# Editing a minibinder against Nus factor SuhB

The target is Nus factor SuhB from Enterobacteriaceae.

Target sequence: MHPMLNIAVRAARKAGNLIAKHYETPDTVETSQKGSNDFVTNVDKAAEAIIIETIRKSYPQHTIITEESGEHAGEEQDVQWVIDPLDGTTNFVKRLPHFSVSIAVRIKGRTEVAVGLRSDA

Starting binder: MLGIFVYIPRPEEGEPEYLIYISEDVYIEIYPTKDKNKKNAYVYKGGKVVAVFEAENVKPDFETFEKIVERAKKYLF

Predicted starting complex, target first:
């Protein structure tokens, strides 16, 4: 499973870098929206989109399950990518520096590899 | 900085069960032992092993990885 692991790591890194940028530029956060709740949603959605795009480039046939948009069914039901693009939304809204990104690859219901990214490691 | 950890629940022989990427030149490989509650952690810097330690009760969660990274940092500074 090295190719899928490589994609998972790449996706996690891209999402993490995007989220970290918003922590570094809080003014950007406030200008992106009508309230802190809308901003959190936009950052979650942006991180999710990067992960989905990264996976779909290599594995358009796999199923992707995400916290924000739910199931993105593919032709191959046996391989599922389970994604949480921003765990720690409360911390993010309060500008606490603790967040995480999680990506797991399941084949026939069994985890083959899992990748996590943590802001405070 | 951002840390990336990898969990391989069924590693092949010679393959680590966990990988923790701290930076471009610093990472940790964690291998199973005969004692299911104990793992061997190998800290790499610049392509060389700079520390080896035994870790207990390693789980695929962020709390466990934070503890391992904190232990490893004692050998890096």
């Amino acid at each position: 499973m090295h190719p899928m692991l490589n994609i998972a790591v790449r996706a996690a890194r891209k999402a993490g870098n995007l989220i970290a940028k918003h922590y570094e530029t809080p003014d950007t956060v406030e200008t992106s929206q009508k309230g802190s709740n809308d901003f959190v949603t936009n950052v979650d959605k942006a991180a999710e989109a990067i992960i989905i795009e990264t996976i779909r480039k290599s594995y358009p046939q796999h199923t992707i399950i995400t916290e924000e948009s739910g199931e993105h069914a593919g032709e191959e039901q046996d391989v599922q990518w389970v994604i949480d693009p921003l765990d720690g939304t409360t911390n993010f809204v309060k500008r606490l520096p603790h967040f995480s990104v999680s990506i797991a690859v399941r084949i026939k219901g069994r985890t083959e590899v899992a990748v996590g990214l943590r802001s405070d490691a | 900085m951002l840390g990336i950890f990898v969990y391989i629940p069924r590693p092949e022989e010679g393959e680590p069960e966990y990988l923790i990427y701290i930076s471009e030149d610093v990472y940790i490989e964690i291998y199973p032992t005969k004692d299911k509650n104990k793992k061997n952690a190998y800290v790499y810097k610049g392509g060389k092993v700079v520390a080896v330690f035994e870790a207990e009760n390693v789980k695929p969660d962020f709390e466990t990885f934070e503890k391992i990274v904190e232990r490893a940092k004692k050998y890096l500074f």

All structures and effects here are computed rather than measured, and each outcome comes from comparing predicted interfaces.

## 1. p.Ile4Ala + p.Glu66Met

Adding p.Ile4Ala + p.Glu66Met to the binder is predicted to weaken binding. Ile4, on the binder's first strand, rests against target Val9, Arg13 and Leu117, whereas alanine hardly reaches the surface. On the binder's first helix, Met66 gives up glutamate's salt bridge to target Arg118. Either loss could matter, and the starting design remains the reference, the best design so far.

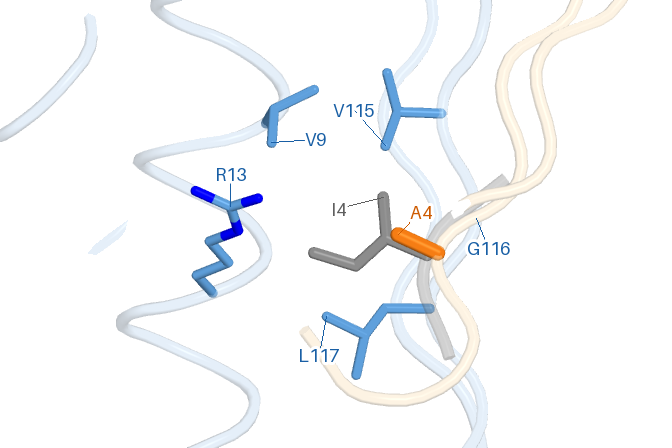
The p.Ile4Ala edit, old side chain gray and new orange, with target residues including Val9, Arg13 and Leu117 in blue. These views use one predicted model apiece and draw its polar contacts as dashes; the text goes by what most predictions agree on, which may be fewer bonds.

## 2. p.Val6Glu + p.Tyr7Lys

With p.Val6Glu + p.Tyr7Lys, binding is expected to fall far below the reference. Binder Val6 originally touches target Leu5, while binder Tyr7 lies against target Ala114 and pairs with its backbone. The candidate cannot be placed reliably, so its contacts are unknown. Burying charges against nonpolar residues is a plausible cost.

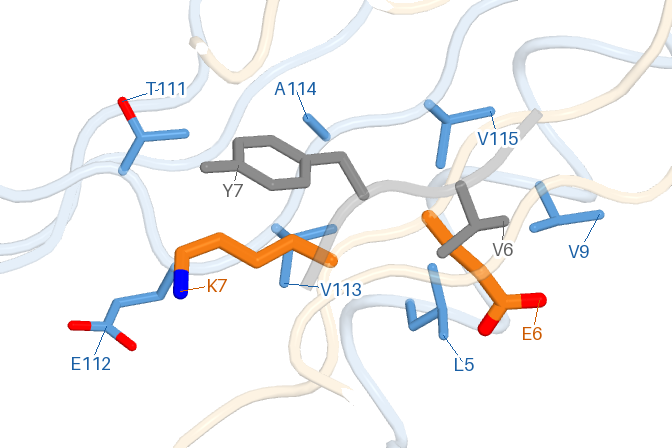
The p.Val6Glu + p.Tyr7Lys edits near target Leu5, Val9 and Ala114.

## 3. p.Pro9Asn + p.Arg10Asp

The p.Pro9Asn + p.Arg10Asp mutant is predicted to bind less avidly than the reference. In this binder loop, Asn9 gains a backbone hydrogen bond with target Glu112 but loses proline's packing against target Thr111. Binder Asp10 forms a salt bridge with target Arg110, yet forfeits arginine's bridge to Glu112 and hydrogen bond to the Thr111 backbone. It also sits near Glu112, so reversing the charge seems merely to relocate a repulsion.

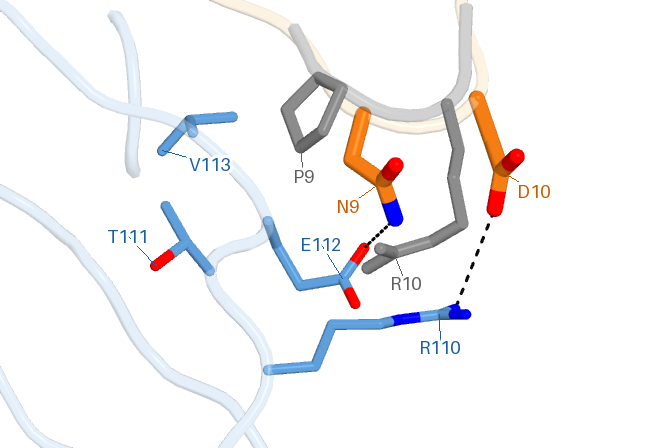
The p.Pro9Asn + p.Arg10Asp edits beside target Arg110, Thr111 and Glu112.

## 4. p.Arg10Tyr + p.Glu15Phe

In the prediction, the p.Arg10Tyr + p.Glu15Phe variant seems to bind about as strongly as the reference, and it is not kept. Binder Tyr10 loses arginine's polar contacts but still leans on target Arg110, now without charge repulsion, which may compensate. Phe15, in a binder loop, only grazes target His2 and Leu5.

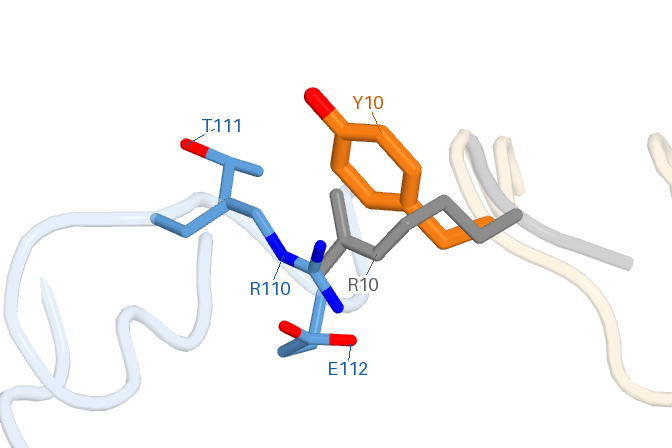
The p.Arg10Tyr edit beside target Arg110, Thr111 and Glu112.

## 5. p.Phe5Ala + p.Arg10Ala

Computationally, the binder carrying p.Phe5Ala + p.Arg10Ala binds less well than the reference. Binder Ala5 keeps the backbone hydrogen bond to target Gly116, but Ala10 replaces none of arginine's contacts, and binder Phe62 loses touch with target Ser100. The cost cannot be assigned to either truncation alone.

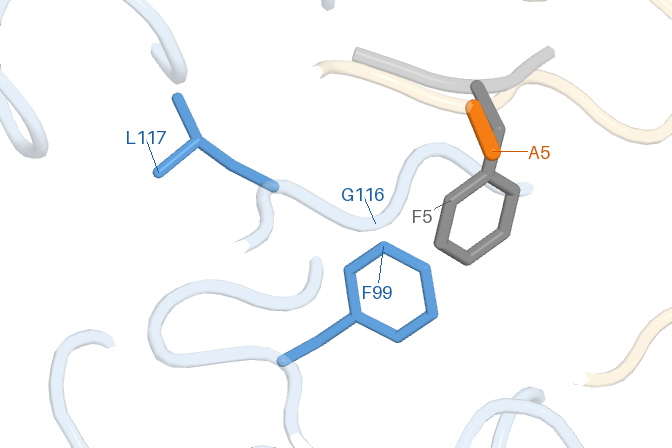
The p.Phe5Ala edit with target Phe99, Gly116 and Leu117.

## 6. p.Met1Ser + p.Gly3Tyr

Adding p.Met1Ser + p.Gly3Tyr is predicted to tighten binding. Where binder Met1 only brushes the target, Ser1 hydrogen bonds through its backbone to target Asp120. Binder Tyr3 retains glycine's backbone bond to target Arg118 and lays a ring against Asp120. Together they probably secure this end of the strand, and the candidate becomes the reference.

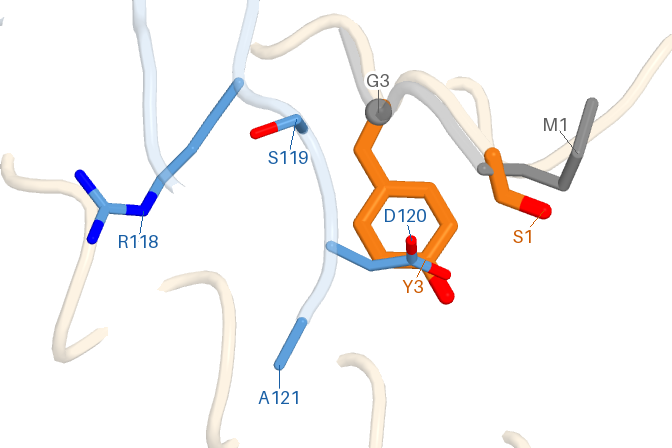
The p.Met1Ser + p.Gly3Tyr edits with target Arg118, Ser119 and Asp120.

## 7. p.Phe5Trp + p.Phe62Asp + p.Glu66Asp

Once p.Phe5Trp + p.Phe62Asp + p.Glu66Asp is in place, binding is expected to increase over the reference. The binder's larger Trp5 adds packing across target Ala114, Val115 and Gly116. On the binder helix, Asp62 trades much of phenylalanine's packing for a hydrogen bond to target Ser100 and a salt bridge to target Arg118, despite the target's nearby Asp87. Binder Asp66 preserves the existing bridge to Arg118. All three edits carry forward, with their separate contributions unresolved.

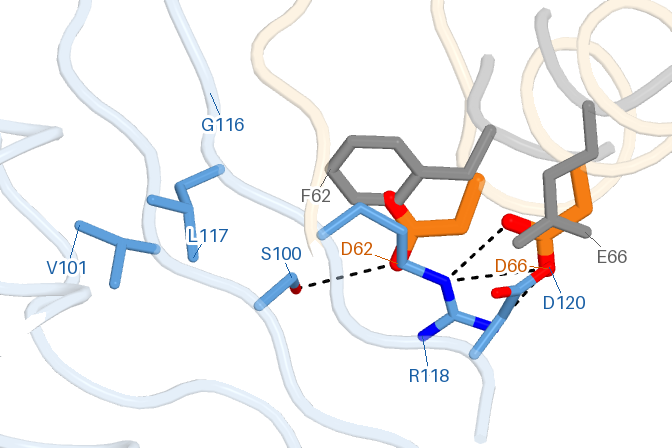
The p.Phe62Asp + p.Glu66Asp edits near target Ser100 and Arg118.

## 8. p.Tyr3Arg + p.Glu15Asp + p.Asp62Phe

The p.Tyr3Arg + p.Glu15Asp + p.Asp62Phe mutant is modelled as binding less avidly than the reference. Binder Arg3 gains a salt bridge to target Asp120 but brings positive charge close to target Arg118, just as binder Phe62 gives up the bridge to that arginine and the bond to target Ser100. The binder's shorter Asp15 also loses a hydrogen bond to target His2. Poorer charge matching around Arg118 is a likely contributor.

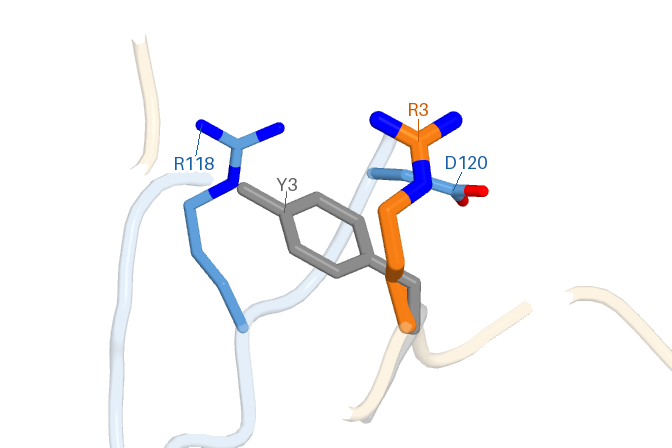
The p.Tyr3Arg edit with target Arg118 and Asp120.

## 9. p.Tyr3Leu + p.Trp5Tyr

The p.Tyr3Leu + p.Trp5Tyr variant appears, as modelled, to bind less strongly than the reference. Binder Leu3 rests on target Asp120 instead of Arg118. Binder Tyr5 reaches Arg118 with a hydrogen bond but abandons tryptophan's packing along target Ala114 to Gly116. Both positions keep their backbone bonds, which suggests that side-chain fit makes the difference.

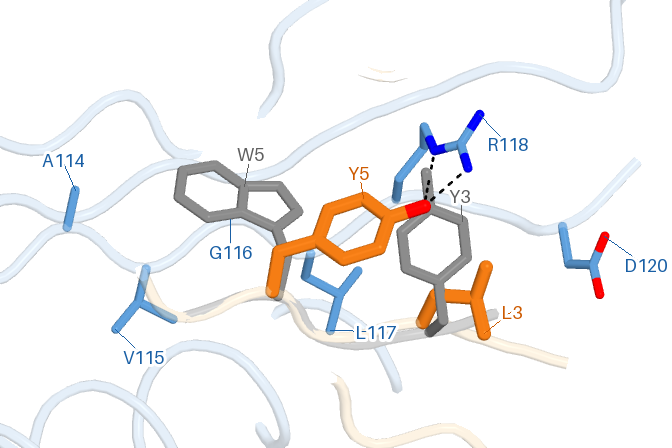
The p.Tyr3Leu + p.Trp5Tyr edits along target Ala114 to Arg118 and Asp120.

## 10. p.Tyr7Gln + p.Glu15Met

In computed binding, the candidate carrying p.Tyr7Gln + p.Glu15Met compares unfavorably with the reference. Binder Gln7 still pairs with the backbone of target Ala114. The visible losses are at target His2, which no longer hydrogen bonds with binder position 15 or touches binder Ile8, although removing the tyrosine ring may also count.

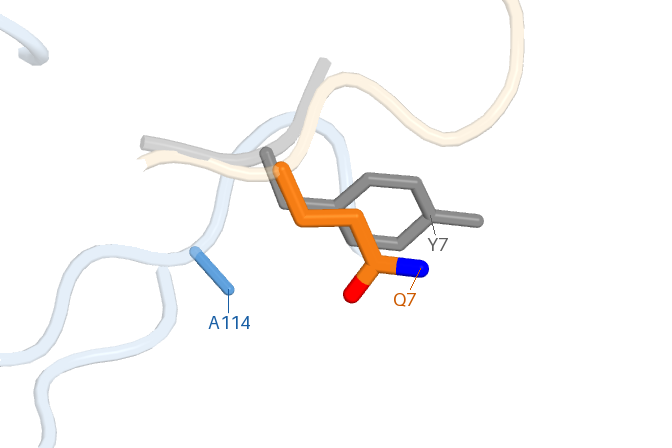
The p.Tyr7Gln edit beside target Ala114.

## 11. p.Ile4Ala + p.Trp5Asn

Adding p.Ile4Ala + p.Trp5Asn is predicted to make binding much weaker. Binder Ala4 loses isoleucine's hold on target Val9, Arg13 and Leu117, and binder Asn5 retains only the backbone bond to target Gly116. Backbone pairing apparently cannot make up for stripping the packing from adjacent strand positions.

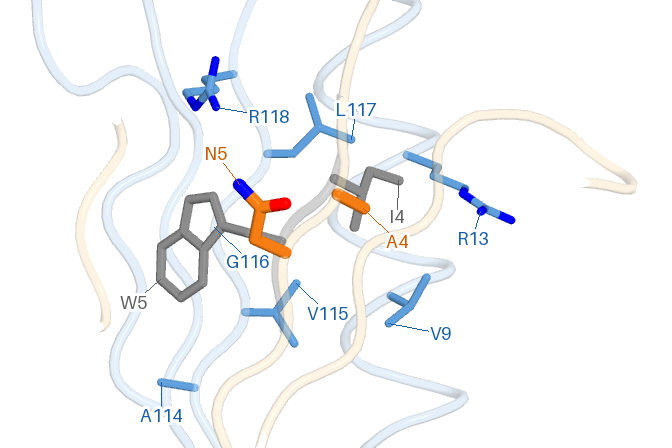
The p.Ile4Ala + p.Trp5Asn edits with target Val9, Arg13 and Ala114 to Arg118.

## 12. p.Leu2Met + p.Ile22Leu + p.Glu70Arg

With p.Leu2Met + p.Ile22Leu + p.Glu70Arg, binding is expected to stay level with the reference. Binder Met2 keeps leucine's contacts with target Phe99, Leu117 and Ser119 and extends to Gly16, Ala20 and Arg118. Binder positions 22, on the second strand, and 70, on the helix, make no lasting target contact before or after. The wider contact brings no evident net gain, and the edits are dropped.

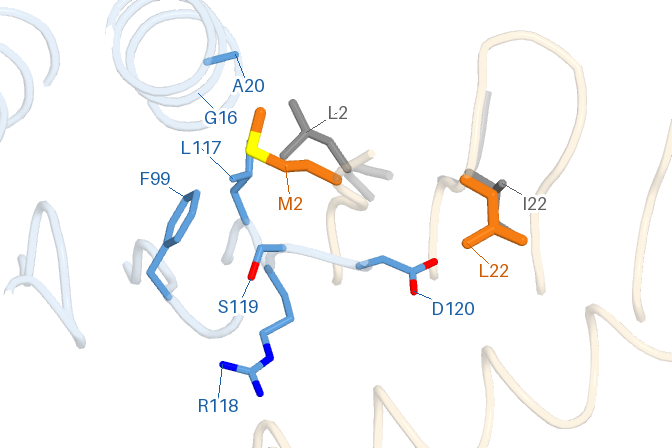
The p.Leu2Met + p.Ile22Leu edits with target Gly16, Ala20, Phe99 and Leu117.

## 13. p.Leu2Met + p.Ile4Glu

The p.Leu2Met + p.Ile4Glu mutant is predicted to bind more avidly than the reference. Binder Glu4 gives up target Val9 but stays against Leu117 and turns the contact with Arg13 into a salt bridge. Binder Met2 sits against target Phe99, Leu117 and Arg118. Since Met2 also appears in the neutral candidate 12, the new bridge is the likelier cause, though it is not isolated. Both edits enter the reference.

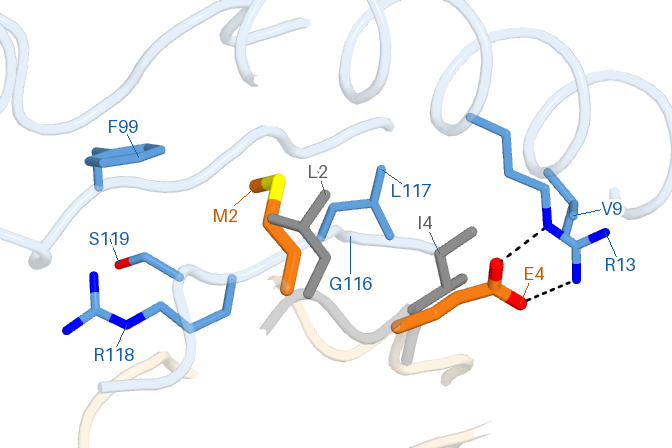
The p.Leu2Met + p.Ile4Glu edits with target Arg13, Phe99 and Leu117.

## 14. p.Met2Leu + p.Glu4Tyr

The prediction suggests that the p.Met2Leu + p.Glu4Tyr variant binds less strongly than the reference. Binder Leu2 returns to its earlier contacts, while Tyr4 lies against target Arg13 and Leu117 with no salt bridge. An aromatic ring may be a poor exchange for the charge pair, but the reversion could contribute too.

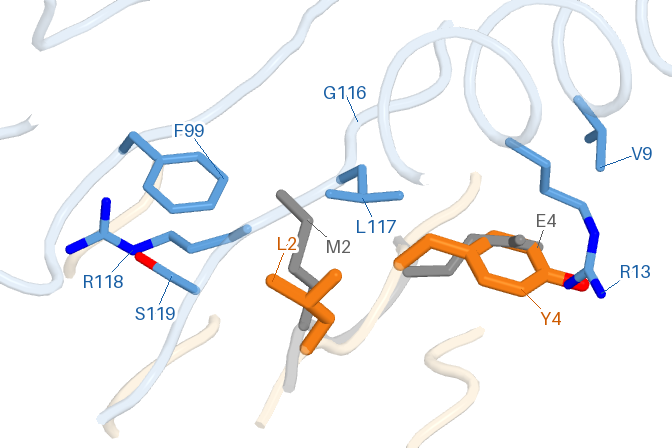
The p.Met2Leu + p.Glu4Tyr edits with target Arg13, Phe99 and Leu117.

## 15. p.Met2Ile + p.Tyr3Arg

Computationally, the binder carrying p.Met2Ile + p.Tyr3Arg binds less well than the reference. The binder's branched Ile2 keeps target Leu117 but loses Phe99 and Arg118. Binder Arg3 again puts like charge beside Arg118, and the salt bridge from binder Lys73 to target Asp120 disappears. Both reduced packing and repulsion are plausible causes.

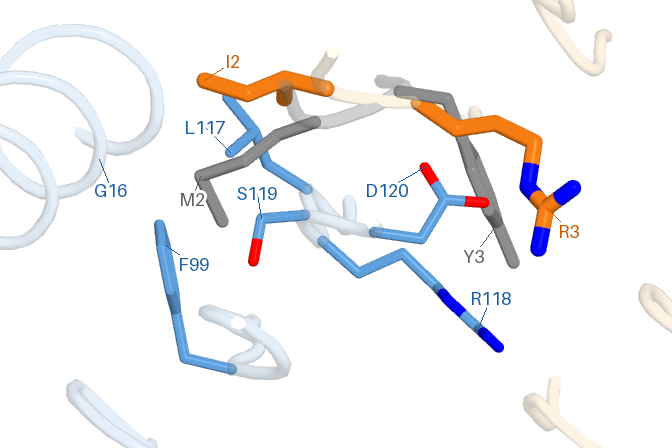
The p.Met2Ile + p.Tyr3Arg edits with target Phe99, Leu117, Arg118 and Asp120.

## 16. p.Ile22Ala + p.Lys73Arg

Adding p.Ile22Ala + p.Lys73Arg should leave predicted binding about the same. On the binder helix, Arg73 bridges to target Asp120 as lysine does, so either positive side chain seems to serve. Binder Ala22 only skims that aspartate. The reference is unchanged.

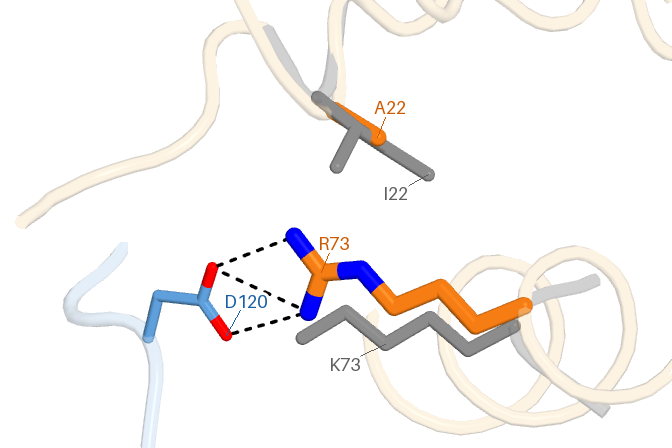
The p.Ile22Ala + p.Lys73Arg edits near target Asp120.

## 17. p.Val6Arg + p.Glu15Asn + p.Asp66Ala

Once p.Val6Arg + p.Glu15Asn + p.Asp66Ala is introduced, binding is expected to drop sharply relative to the reference. Binder Arg6 contacts target Val9 instead of Leu5 and approaches the like-charged Arg13. Binder Asn15 lets go of target His2, and binder Ala66 touches target Arg118 without a salt bridge. The large drop may be cumulative.

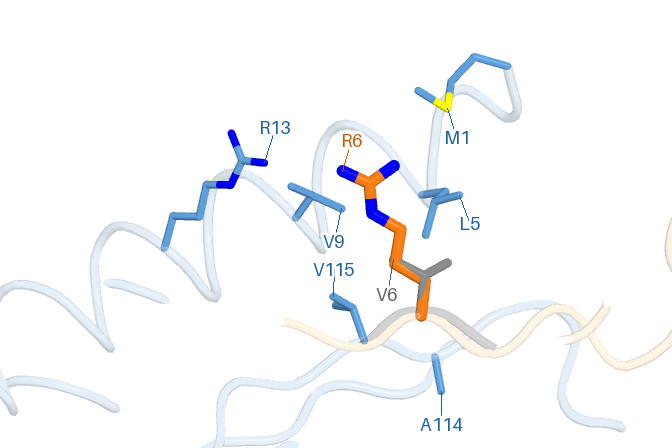
The p.Val6Arg edit near target Leu5, Val9 and Arg13.

## 18. p.Glu4Met + p.Ile22Leu

The p.Glu4Met + p.Ile22Leu mutant is predicted to bind much as the reference does, and it is not adopted. Binder Met4 loses the salt bridge but nestles among target Val9, Arg13, Val115 and Leu117, while binder Leu22 has no persistent target contact. Broad, flexible packing can apparently substitute for the charge pair.

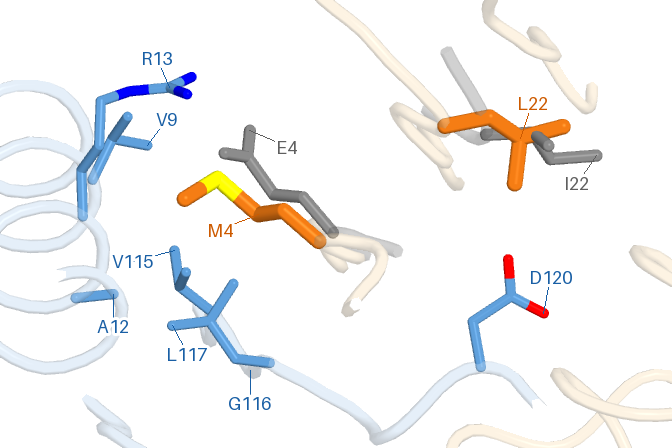
The p.Glu4Met + p.Ile22Leu edits with target Val9, Arg13, Val115 and Leu117.

## 19. p.Glu4Leu + p.Tyr7Met

As modelled, the p.Glu4Leu + p.Tyr7Met variant seems to bind less strongly than the reference. Binder Leu4 touches target Val9, Arg13 and Leu117, with neither glutamate's bridge nor methionine's reach to Val115. Binder Met7 keeps tyrosine's contacts and adds target Val113, but binder Pro9 and Arg10 both lose their hold on target Thr111. Either edit could be responsible.

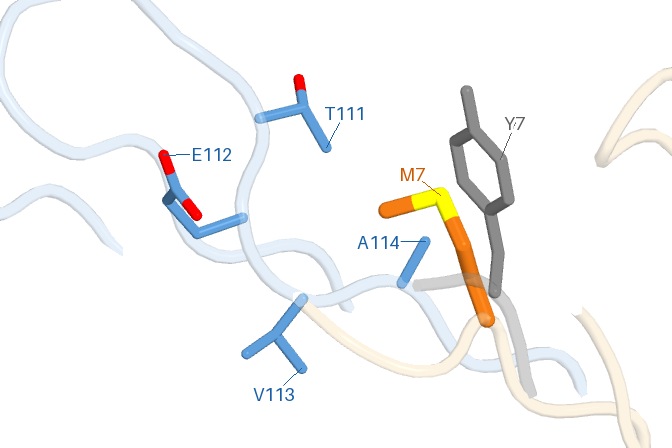
The p.Tyr7Met edit along target Thr111 to Ala114.

## What this target wants from a binder

The best design is candidate 13, predicted to bind far better than the start, with a confidently modelled interface. It carries p.Met1Ser + p.Leu2Met + p.Gly3Tyr + p.Ile4Glu + p.Phe5Trp + p.Phe62Asp + p.Glu66Asp.

Final binder: SMYEWVYIPRPEEGEPEYLIYISEDVYIEIYPTKDKNKKNAYVYKGGKVVAVFEAENVKPDDETFDKIVERAKKYLF

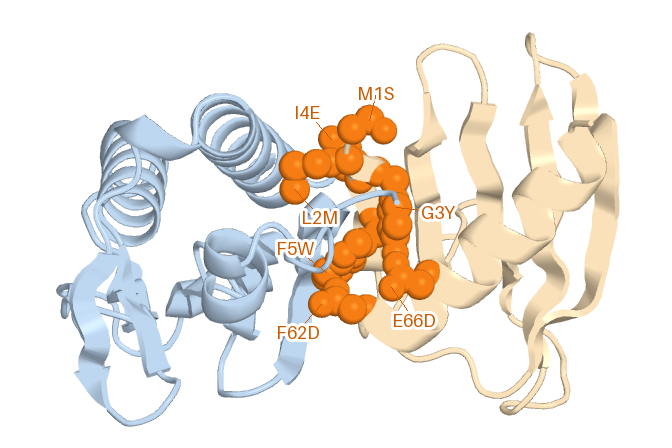
The final complex, target pale blue and binder pale orange, with side chains that differ from the start as orange spheres.

The predictions favor a binder strand whose positions 1, 3, 5 and 7 pair with the backbone of target Asp120, Arg118, Gly116 and Ala114. Because edits come in groups, the side-chain preferences are inferences. They point to serine at binder position 1, methionine or leucine at 2, tyrosine at 3 and 7, tryptophan at 5, and a small nonpolar residue at 6. Position 4 suits either glutamate paired with target Arg13 or methionine packing broadly around it.

Beyond the strand, the predictions favor acidic residues at binder positions 62 and 66 around target Arg118, lysine or arginine at 73 facing target Asp120, and glutamate at 15 reaching target His2. In the binder loop, they favor Pro9 followed by a residue large enough to lie against target Arg110, such as arginine or tyrosine.

They disfavor positive charge at binder positions 3 and 6, which sit near target arginines, along with charging 6 and 7 together or shrinking 4, 5 or 10. A new salt bridge is not enough to improve predicted binding when it comes with a like-charged neighbor and the loss of established contacts elsewhere, as in candidates 3 and 8.